# An antibody Fv against the biopolymer transporter ExbD

The starting design is an antibody Fv that does not settle into any reliable position when modelled with its target, the biopolymer transporter ExbD from Candidatus Desantisbacteria. All structures and effects described here come from computation, and none was measured in an experiment.

Target: MITAPLMMQPIMEVKLPKAVTVEGEEKENITVTIAMNGKIAVNEKEVTWGNFPAELTERIKRSTDKFVIIRADENASHGEMLKVMRIARDAGAKKQTIATEQKTK

Starting design: VH: QITLKESGPTLVKPTQTLTLTCTFSGFSLSTPFMGVSWIRQPPGKALEWLASIDWNDKKEYNPSLKSRLTVTKDTSKNQVVLTMTNMDPVDTATYYCARLDITGLDYWGQGTLVTVSS VL: DIQMTQSPSSLSTSVGDRVTITCRASQDIYKDLAWYQQKPGKAPKLLIYDASKLLSGVASRFSGSGSGTDFTFTISSLQPEDVATYFCQQNDTDPATFGQGTKLEIK

Structure prediction before any mutation:
């Protein structure tokens, strides 16, 4: 039984880059998380890079919106972010966006 | 009409600092997921990635050269600047800037040969 | 660093021939491999990304295949304008690294 708030702690700690905030997030998003050490998760499940394409494909197939949000640590490499984007497109994502922290100021 | 062009000195002396400017048009570093990379090619040798900077000001450097490299951008001028300190004759190469997008390095400048010599 | 071993280092063949170039990565890079063409005195041109996907505007005689550590680049029927050096590049693990290149000439 779950009566607690629907908010869940992230499976991995990430420090989002400070940038212009992307607006209009989808409610049934698939979230890919890239930690600073290169570890990767799909929603709440940590996966290996080897298993990541299959896991993401499975989630996208079950998704109505097929919308992927990428939560990358500010120190995660740009190349890792692009790799995730390519894999998500190949897996059938219809839209992708990057989660960012709103800039103060 | 995506174009990139490298500019800067073509001859530097050992120990000097090299500053190269990439000026581009047809795209902007205000566009999410866009980046610019610097790559060099010594005569007759393989290409070597040096540095990249993206739309969100994320800077990445080749670890073997990181202490010598700085990359910055001016999004309003469509410019990216590479600085490389303590130049040595082994750094003689053609230096390229290229657009980094989801497919890879899809557009390259024509390159500029930098010779490091006494 | 991931070493990219490319073979052959040079190749001389005839117009219309099938050309095959291989690239081997020192570790598993999934499909994170690109192929570039570089004509003398010019910058590299991206032909293939994700091991097998042709960039828009690239002639259909070019193709790529492979995953993991072993990758192949093919020109199905060599044309005179294909004289160039061809490079593979991995972008799975920083730093991105390139093969030494294969110089392609026509007899």
């Amino acid at each position: 039984m779950i009566t607690a708030p629907l908010m869940m702690q992230p499976i991995m700690e990430v420090k989002l880059p400070k940038a212009v905030t992307v607006e209009g997030e989808e409610k049934e998003n698939i979230t890919v998380t890239i930690a600073m050490n290169g570890k990767i998760a799909v929603n709440e499940k940590e996966v290996t890079w080897g298993n990541f394409p299959a896991e993401l494909t499975e989630r996208i197939k079950r998704s109505t919106d097929k919308f992927v949000i990428i939560r990358a640590d500010e120190n995660a490499s740009h190349g890792e972010m692009l790799k995730v984007m390519r894999i998500a497109r190949d897996a059938g994502a219809k839209k992708q966006t990057i989660a960012t922290e709103q800039k103060t100021k | 009409q995506i174009t990139l062009k490298e500019s800067g000195p073509t001859l530097v002396k050992p120990t000097q600092t090299l500053t190269l400017t990439c000026t581009f048009s047809g795209f902007s570093l205000s566009t999410p997921f866009m980046g610019v990379s610097w790559i060099r090619q010594p005569p007759g040798k393989a290409l070597e990635w040096l540095a990249s900077i993206d739309w969100n000001d994320k800077k990445e450097y080749n670890p073997s050269l990181k202490s010598r490299l700085t990359v910055t951008k001016d999004t309003s001028k469509n410019q990216v600047v590479l600085t490389m300190t303590n130049m040595d004759p082994v750094d003689t190469a053609t230096y390229y800037c290229a657009r980094l997008d989801i497919t890879g390095l899809d557009y390259w400048g024509q390159g500029t040969l930098v010779t490091v010599s006494s | 660093d991931i070493q990219m071993t490319q073979s052959p280092s040079s190749l001389s063949t005839s117009v219309g021939d099938r050309v095959t170039i291989t690239c081997r990565a020192s570790q598993d890079i999934y499909k994170d491999l690109a192929w570039y063409q570089q004509k003398p005195g010019k910058a590299p041109k991206l032909l293939i990304y994700d091991a097998s996907k042709l960039l828009s505007g690239v002639a259909s005689r070019f193709s790529g295949s492979g995953s993991g550590t072993d990758f192949t680049f093919t020109i199905s029927s060599l044309q005179p304008e294909d004289v160039a050096t061809y490079f593979c590049q991995q972008n799975d693990t920083d730093p991105a690294t390139f093969g030494q290149g294969t110089k392609l000439e026509i007899k």

Binder residues carry the label VH or VL, and unlabelled residues belong to the target. Numbering is sequential along each chain. Each mutant is made from, and compared with, the working design, meaning the best one so far.

## CDR-L1 and the heavy-chain loops

The first mutant is VL D32M, in CDR-L1, and predicted affinity rises sharply. The Fv now takes up a defined position, with the methionine lying against K83 and R86 on a target helix. An aspartate might seem the natural partner for two basic residues, but lysine and arginine also have long hydrocarbon stems, which methionine probably suits. With no reliable starting pose, we cannot say what the aspartate was doing. This becomes the working design.

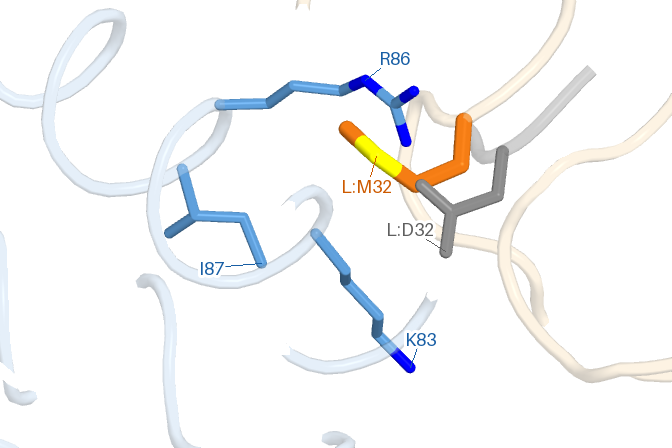
VL D32M beside target K83, R86 and I87, with the old side chain in gray, the new one in orange and target residues in blue. These views use one predicted model apiece and draw its polar contacts as dashes; the description keeps to bonds found in a majority of the models.

VH D54F + VH I102V is expected to reduce affinity. In CDR-H2, VH D54 both touches H78 and hydrogen bonds to it, whereas phenylalanine only touches it. In CDR-H3, VH I102 rests on M85, R86 and R89; the shorter valine keeps a backbone hydrogen bond to R86 but leans on L82 instead. New contacts elsewhere, including a salt bridge from VL D50 to R86, do not compensate. Either mutation could be responsible, and neither is kept.

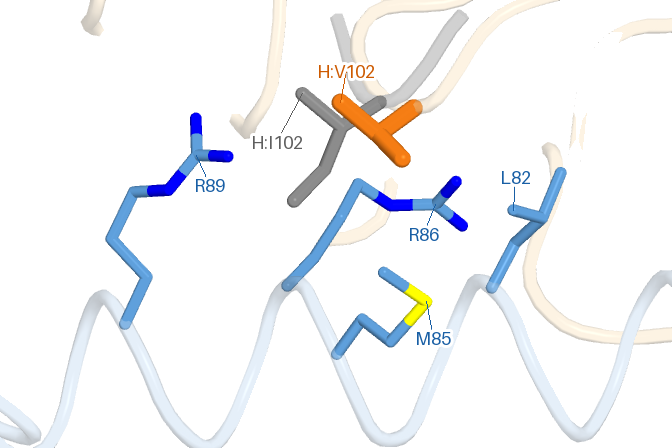
VH I102V with target L82, M85, R86 and R89.

With VH D101T, in CDR-H3, predicted affinity rises. The aspartate only grazes L82 and R86, while the threonine residue makes a backbone hydrogen bond to R86. Since that bond uses the main chain, the benefit may lie in how the loop sits. VH K58 loses a hydrogen bond to the backbone of N75, but the mutation joins the working design.

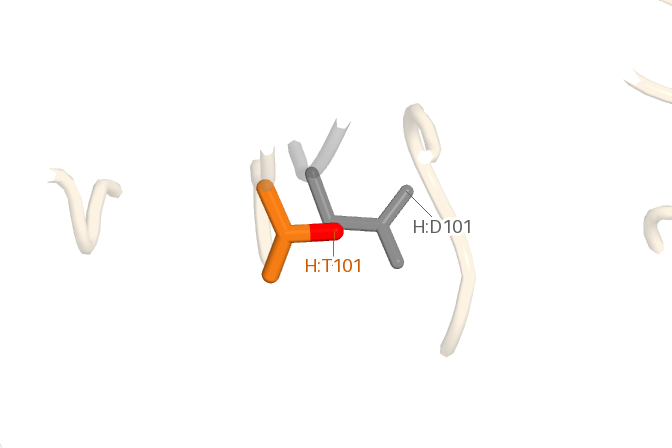
VH D101T, with no target residue near enough to be drawn.

VH L100F + VH T103L is expected to reduce affinity greatly. Beforehand, VH L100 nestles against H78 and L82, and VH T103 just reaches R89. Afterwards the complex has no dependable pose, so there are no new contacts to read. A rigid ring may be too bulky for the leucine's place, although the pair does not isolate that effect. Both are dropped.

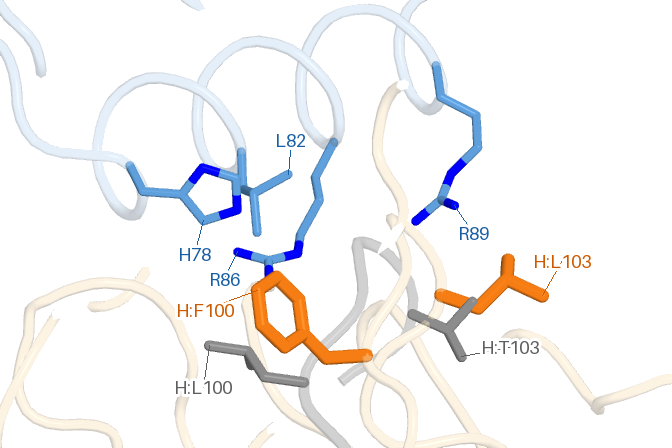
VH L100F + VH T103L with target H78, L82, R86 and R89.

## CDR-H2 and CDR-H3 along the target's loop and helix

Predicted affinity falls with VH D54M. Methionine stays against H78 but gives up the aspartate's hydrogen bond, and VH T101 loses its backbone bond to R86. VH K58 and VH E60 come into contact with H78 without making up the difference. This single mutation suggests that nonpolar contact with the histidine is a poor substitute for a short polar partner.

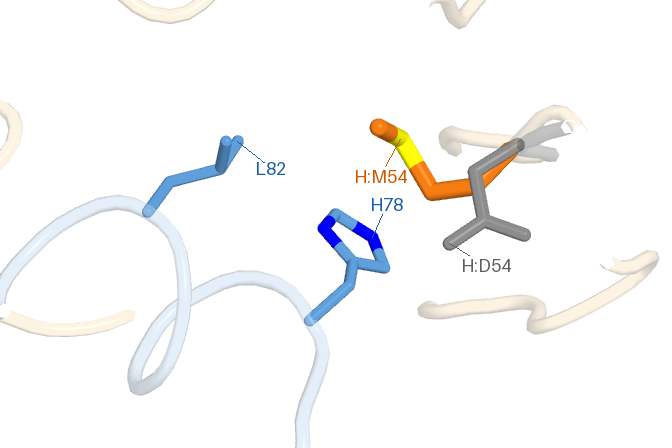
VH D54M with target H78 and L82.

VH I102L + VL D94E leaves predicted affinity about the same. Leucine keeps the backbone hydrogen bonds to R86 and R89, but its packing covers L82 and M85, where isoleucine covers I2, M85, R86 and R89. In CDR-L3, VL D94 hardly reaches S77 and G79, and the longer glutamate hydrogen bonds to the G79 backbone. The two changes may each be neutral or may cancel, and the working design stays as it is.

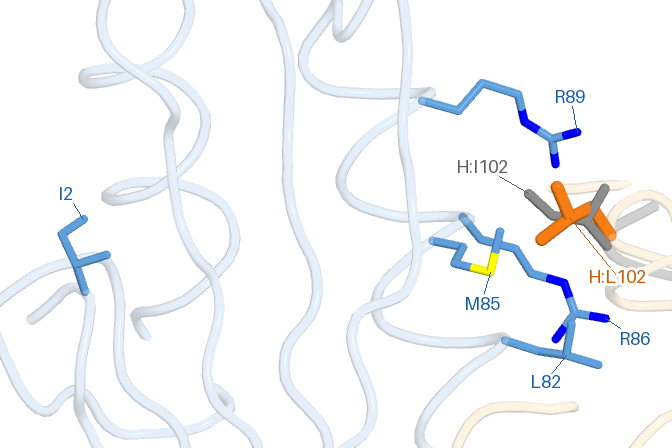
VH I102L among target I2, L82, M85, R86 and R89.

For VH K58H + VL N91W, predicted affinity falls steeply. In the working design, VH K58 hydrogen bonds to the backbone of E74, in the loop leading into the helix. VL N91 lies against R86 and makes a backbone hydrogen bond to it. The mutant cannot be placed with confidence. Histidine may lack the lysine's reach, tryptophan may crowd R86, or both.

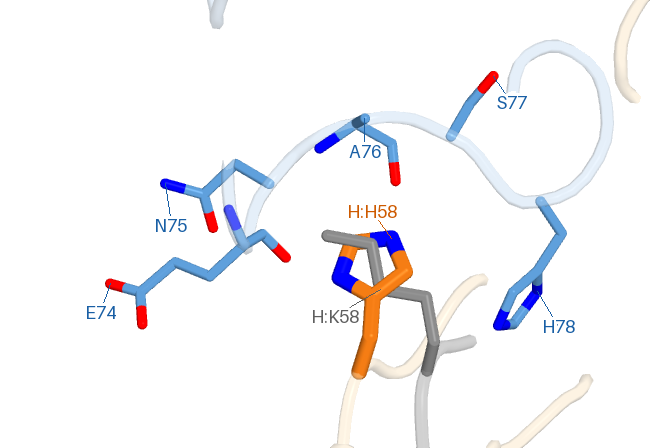
VH K58H beside target residues E74 to H78.

VH K58T, made alone, is expected to reduce affinity. The hydrogen bond to the E74 backbone disappears, and threonine only brushes E74, A76 and H78. A new contact between VH W55 and M81 does not offset this. Lysine probably works here because its long, flexible chain carries an amino group all the way to the loop's carbonyl oxygens, so it stays.

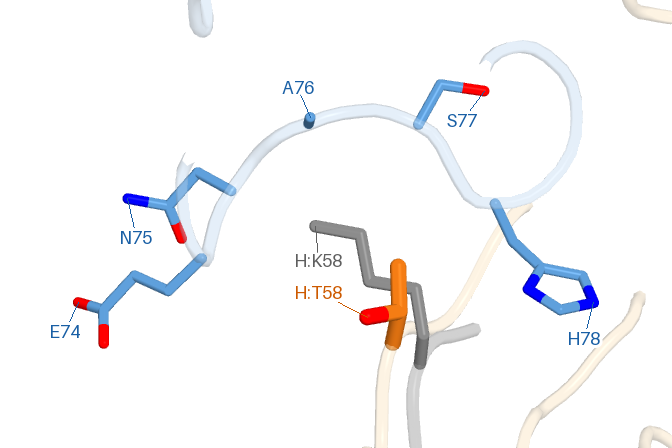
VH K58T with target E74, N75, A76, S77 and H78.

VH D54L + VH I102V brings a large fall in predicted affinity, and no trustworthy pose remains. Leucine is close to aspartate in shape, but its side chain cannot hydrogen bond to H78. Valine trims a side chain that touches I2, M85, R86 and R89. The result agrees with the earlier mutant at these two positions, though again their shares cannot be separated.

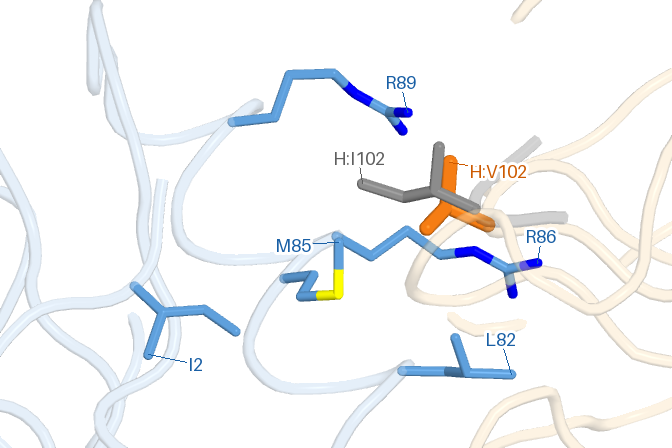
VH I102V with target I2, L82, M85, R86 and R89.

With VH L100S, predicted affinity falls. Serine makes only glancing contact with H78 and L82, both of which leucine sits firmly against. VH K58 picks up a hydrogen bond to the N75 backbone, but the lost nonpolar packing appears to matter more. The leucine is retained.

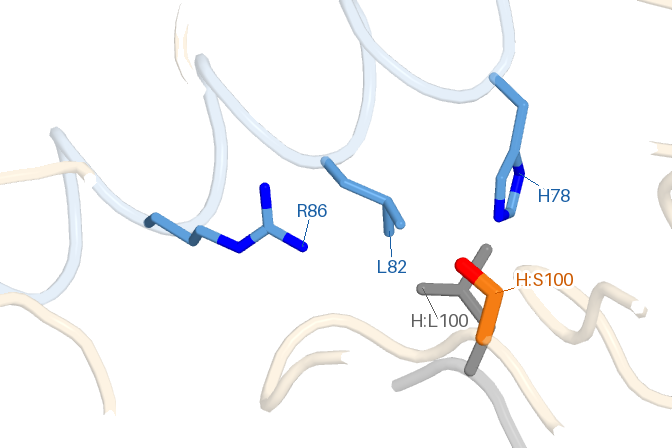
VH L100S with target H78, L82 and R86.

VH K58F is expected to reduce affinity substantially. The ring does find contacts, on S77 and H78, but it cannot replace the hydrogen bond to the E74 backbone, and VH T101 loses its bond to R86 as well. Taken with threonine and histidine, this suggests that the position needs a long hydrogen-bond donor more than it needs bulk.

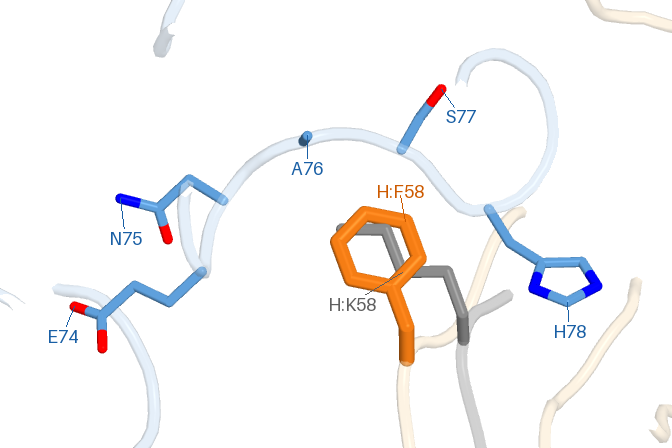
VH K58F beside target residues E74 to H78.

## The helix's nonpolar face and charged side chains

VH F33M + VL Y49H is expected to enhance affinity. In CDR-H1, VH F33 contacts I2, A4, M85 and I98. Methionine keeps M85 and the strand residue I98, and exchanges the two N-terminal residues for H78, M81 and L82, so its flexible chain seems to follow the helix more closely. In the VL framework, the tyrosine lies on R89, which histidine scarcely touches in this model. The contacts make methionine the likelier contributor, but no mutant separates the two, and both are carried forward.

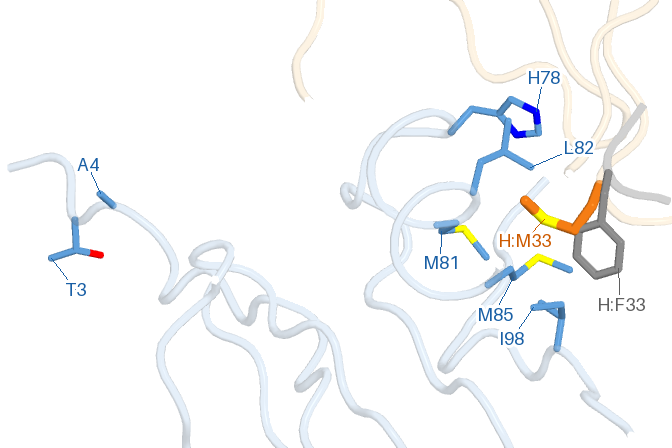
VH F33M with target A4, H78, M81, L82, M85 and I98.

Predicted affinity falls sharply with VH I102R + VL D92R, and the Fv loses its defined position. VH I102 had been lying across M85, R86 and R89, and VL D92 had formed a salt bridge with K83. Both mutations bring positive charge toward an already basic stretch of helix, so repulsion is a plausible cause, along with the loss of those contacts.

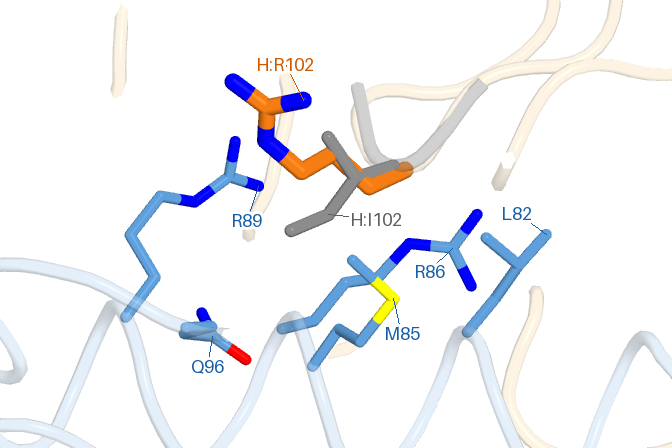
VH I102R, laid onto the earlier design's pose, with target L82, M85, R86, R89 and Q96.

VH D54H is expected to reduce affinity greatly. Like aspartate, the histidine touches H78 and hydrogen bonds to it, so its own contacts do not explain the result. The changes are around it: VH L100 leaves H78, VH E60 shifts from S77 to H78, and VH T101 loses its bond to R86. Perhaps the larger ring keeps its hydrogen bond only by disturbing the surrounding fit.

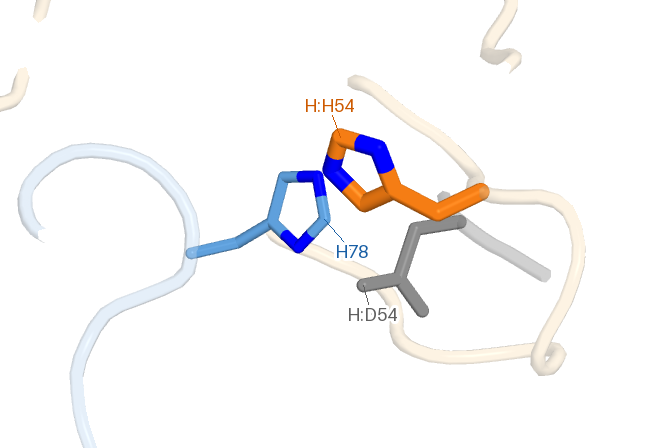
VH D54H with target H78.

With VH D54N + VH T103D, predicted affinity rises. Asparagine is nearly the size of aspartate and preserves both the packing and the hydrogen bond with H78. VH D103 forms a salt bridge with R89, which threonine only skimmed. VL M32 regains contact with K83, while VH T101 and VH I102 lose their backbone bonds to R86. The salt bridge is an attractive explanation, but removing the charge at VH 54 may also count. Both mutations enter the working design.

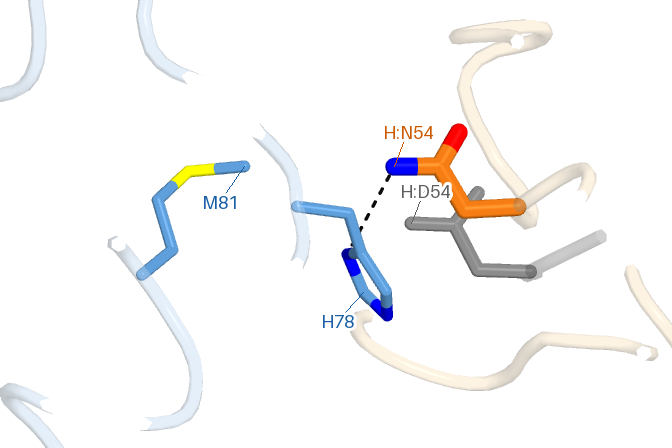
VH D54N with target H78 and M81.

VH L100S + VL D92E gives a large fall in predicted affinity. Serine abandons the leucine's contacts with H78 and L82 and finds no lasting replacement. Glutamate keeps the salt bridge with K83 but lacks the aspartate's backbone hydrogen bond. VH W55 also leaves H78, and VL H49 loses a hydrogen bond it makes to R89 in the working design, although CDR-L1 gains packing on D90. Serine was unfavorable alone in an earlier background, so it probably explains part of the fall. Neither is kept.

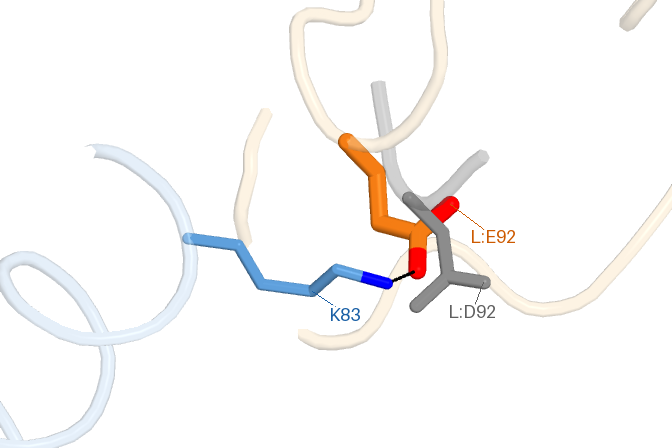
VL D92E with target K83.

## CDR-H1 and the target strand

VH P32K is expected to leave affinity essentially unchanged. Proline has no persistent contact with the target, while lysine hydrogen bonds to the backbone of I98, and VH E60 gains contact with H78. The new bond may be offset by the loss of proline's rigidity, but the contacts do not settle this. The proline stays.

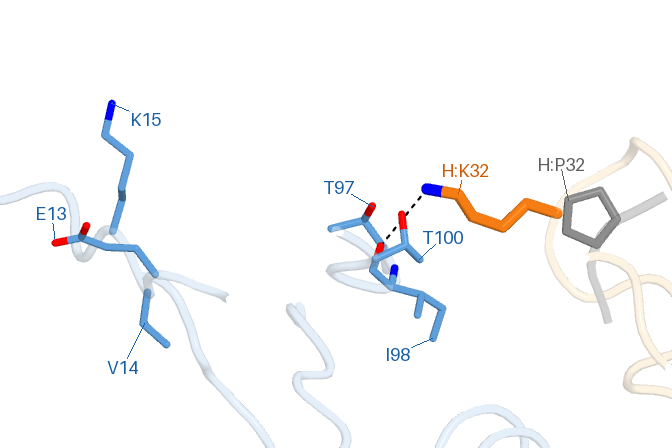
VH P32K with target E13, V14, K15, T97, I98 and T100.

## The interface as a whole

The best design of the series carries VH F33M + VH D54N + VH D101T + VH T103D + VL D32M. Its predicted affinity is far above that of the start, and its interface is modelled with confidence.

Final design: VH: QITLKESGPTLVKPTQTLTLTCTFSGFSLSTPMMGVSWIRQPPGKALEWLASINWNDKKEYNPSLKSRLTVTKDTSKNQVVLTMTNMDPVDTATYYCARLTIDGLDYWGQGTLVTVSS VL: DIQMTQSPSSLSTSVGDRVTITCRASQDIYKMLAWYQQKPGKAPKLLIHDASKLLSGVASRFSGSGSGTDFTFTISSLQPEDVATYFCQQNDTDPATFGQGTKLEIK

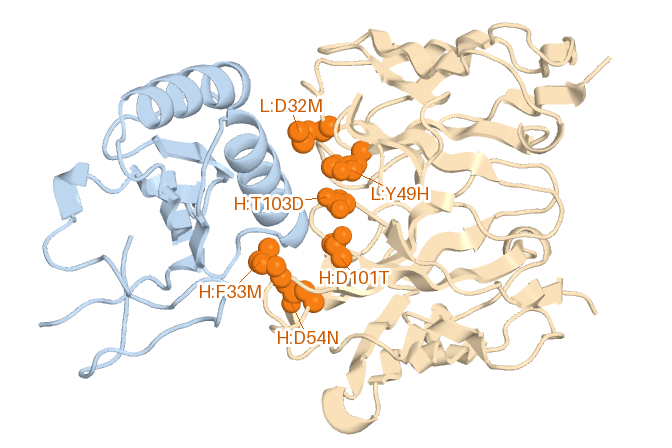
The whole final complex, with the target in pale blue, the binder in pale orange and the side chains that differ from the start as orange spheres.

The predictions favor a binder that matches two kinds of surface along the target helix from H78 to D90. The largely nonpolar part takes aliphatic side chains: methionine at VH 33 against M81, L82, M85 and nearby I98, leucine at VH 100 against H78 and L82, and isoleucine, or possibly leucine, at VH 102 against M85. Methionine at VL 32 adds packing on K83 and R86.

The charged part takes opposite charges, with VL D92 on K83, VL D50 on R86 and R89, VH D103 on R89, and VL K31 on D90. At the start of the helix, the models prefer a small polar partner for H78 at VH 54, asparagine or aspartate, and a lysine at VH 58 to reach the backbone of the preceding loop. Threonine is favored over aspartate at VH 101, although it has no steady target contact in the final model.

The predictions argue against nonpolar or ring-bearing side chains at VH 54, short or aromatic ones at VH 58, and serine at VH 100. On the weaker evidence of paired mutations, they also disfavor bulky rings at VH 100 and VL 91, valine at VH 102, and arginines facing K83, R86 and R89.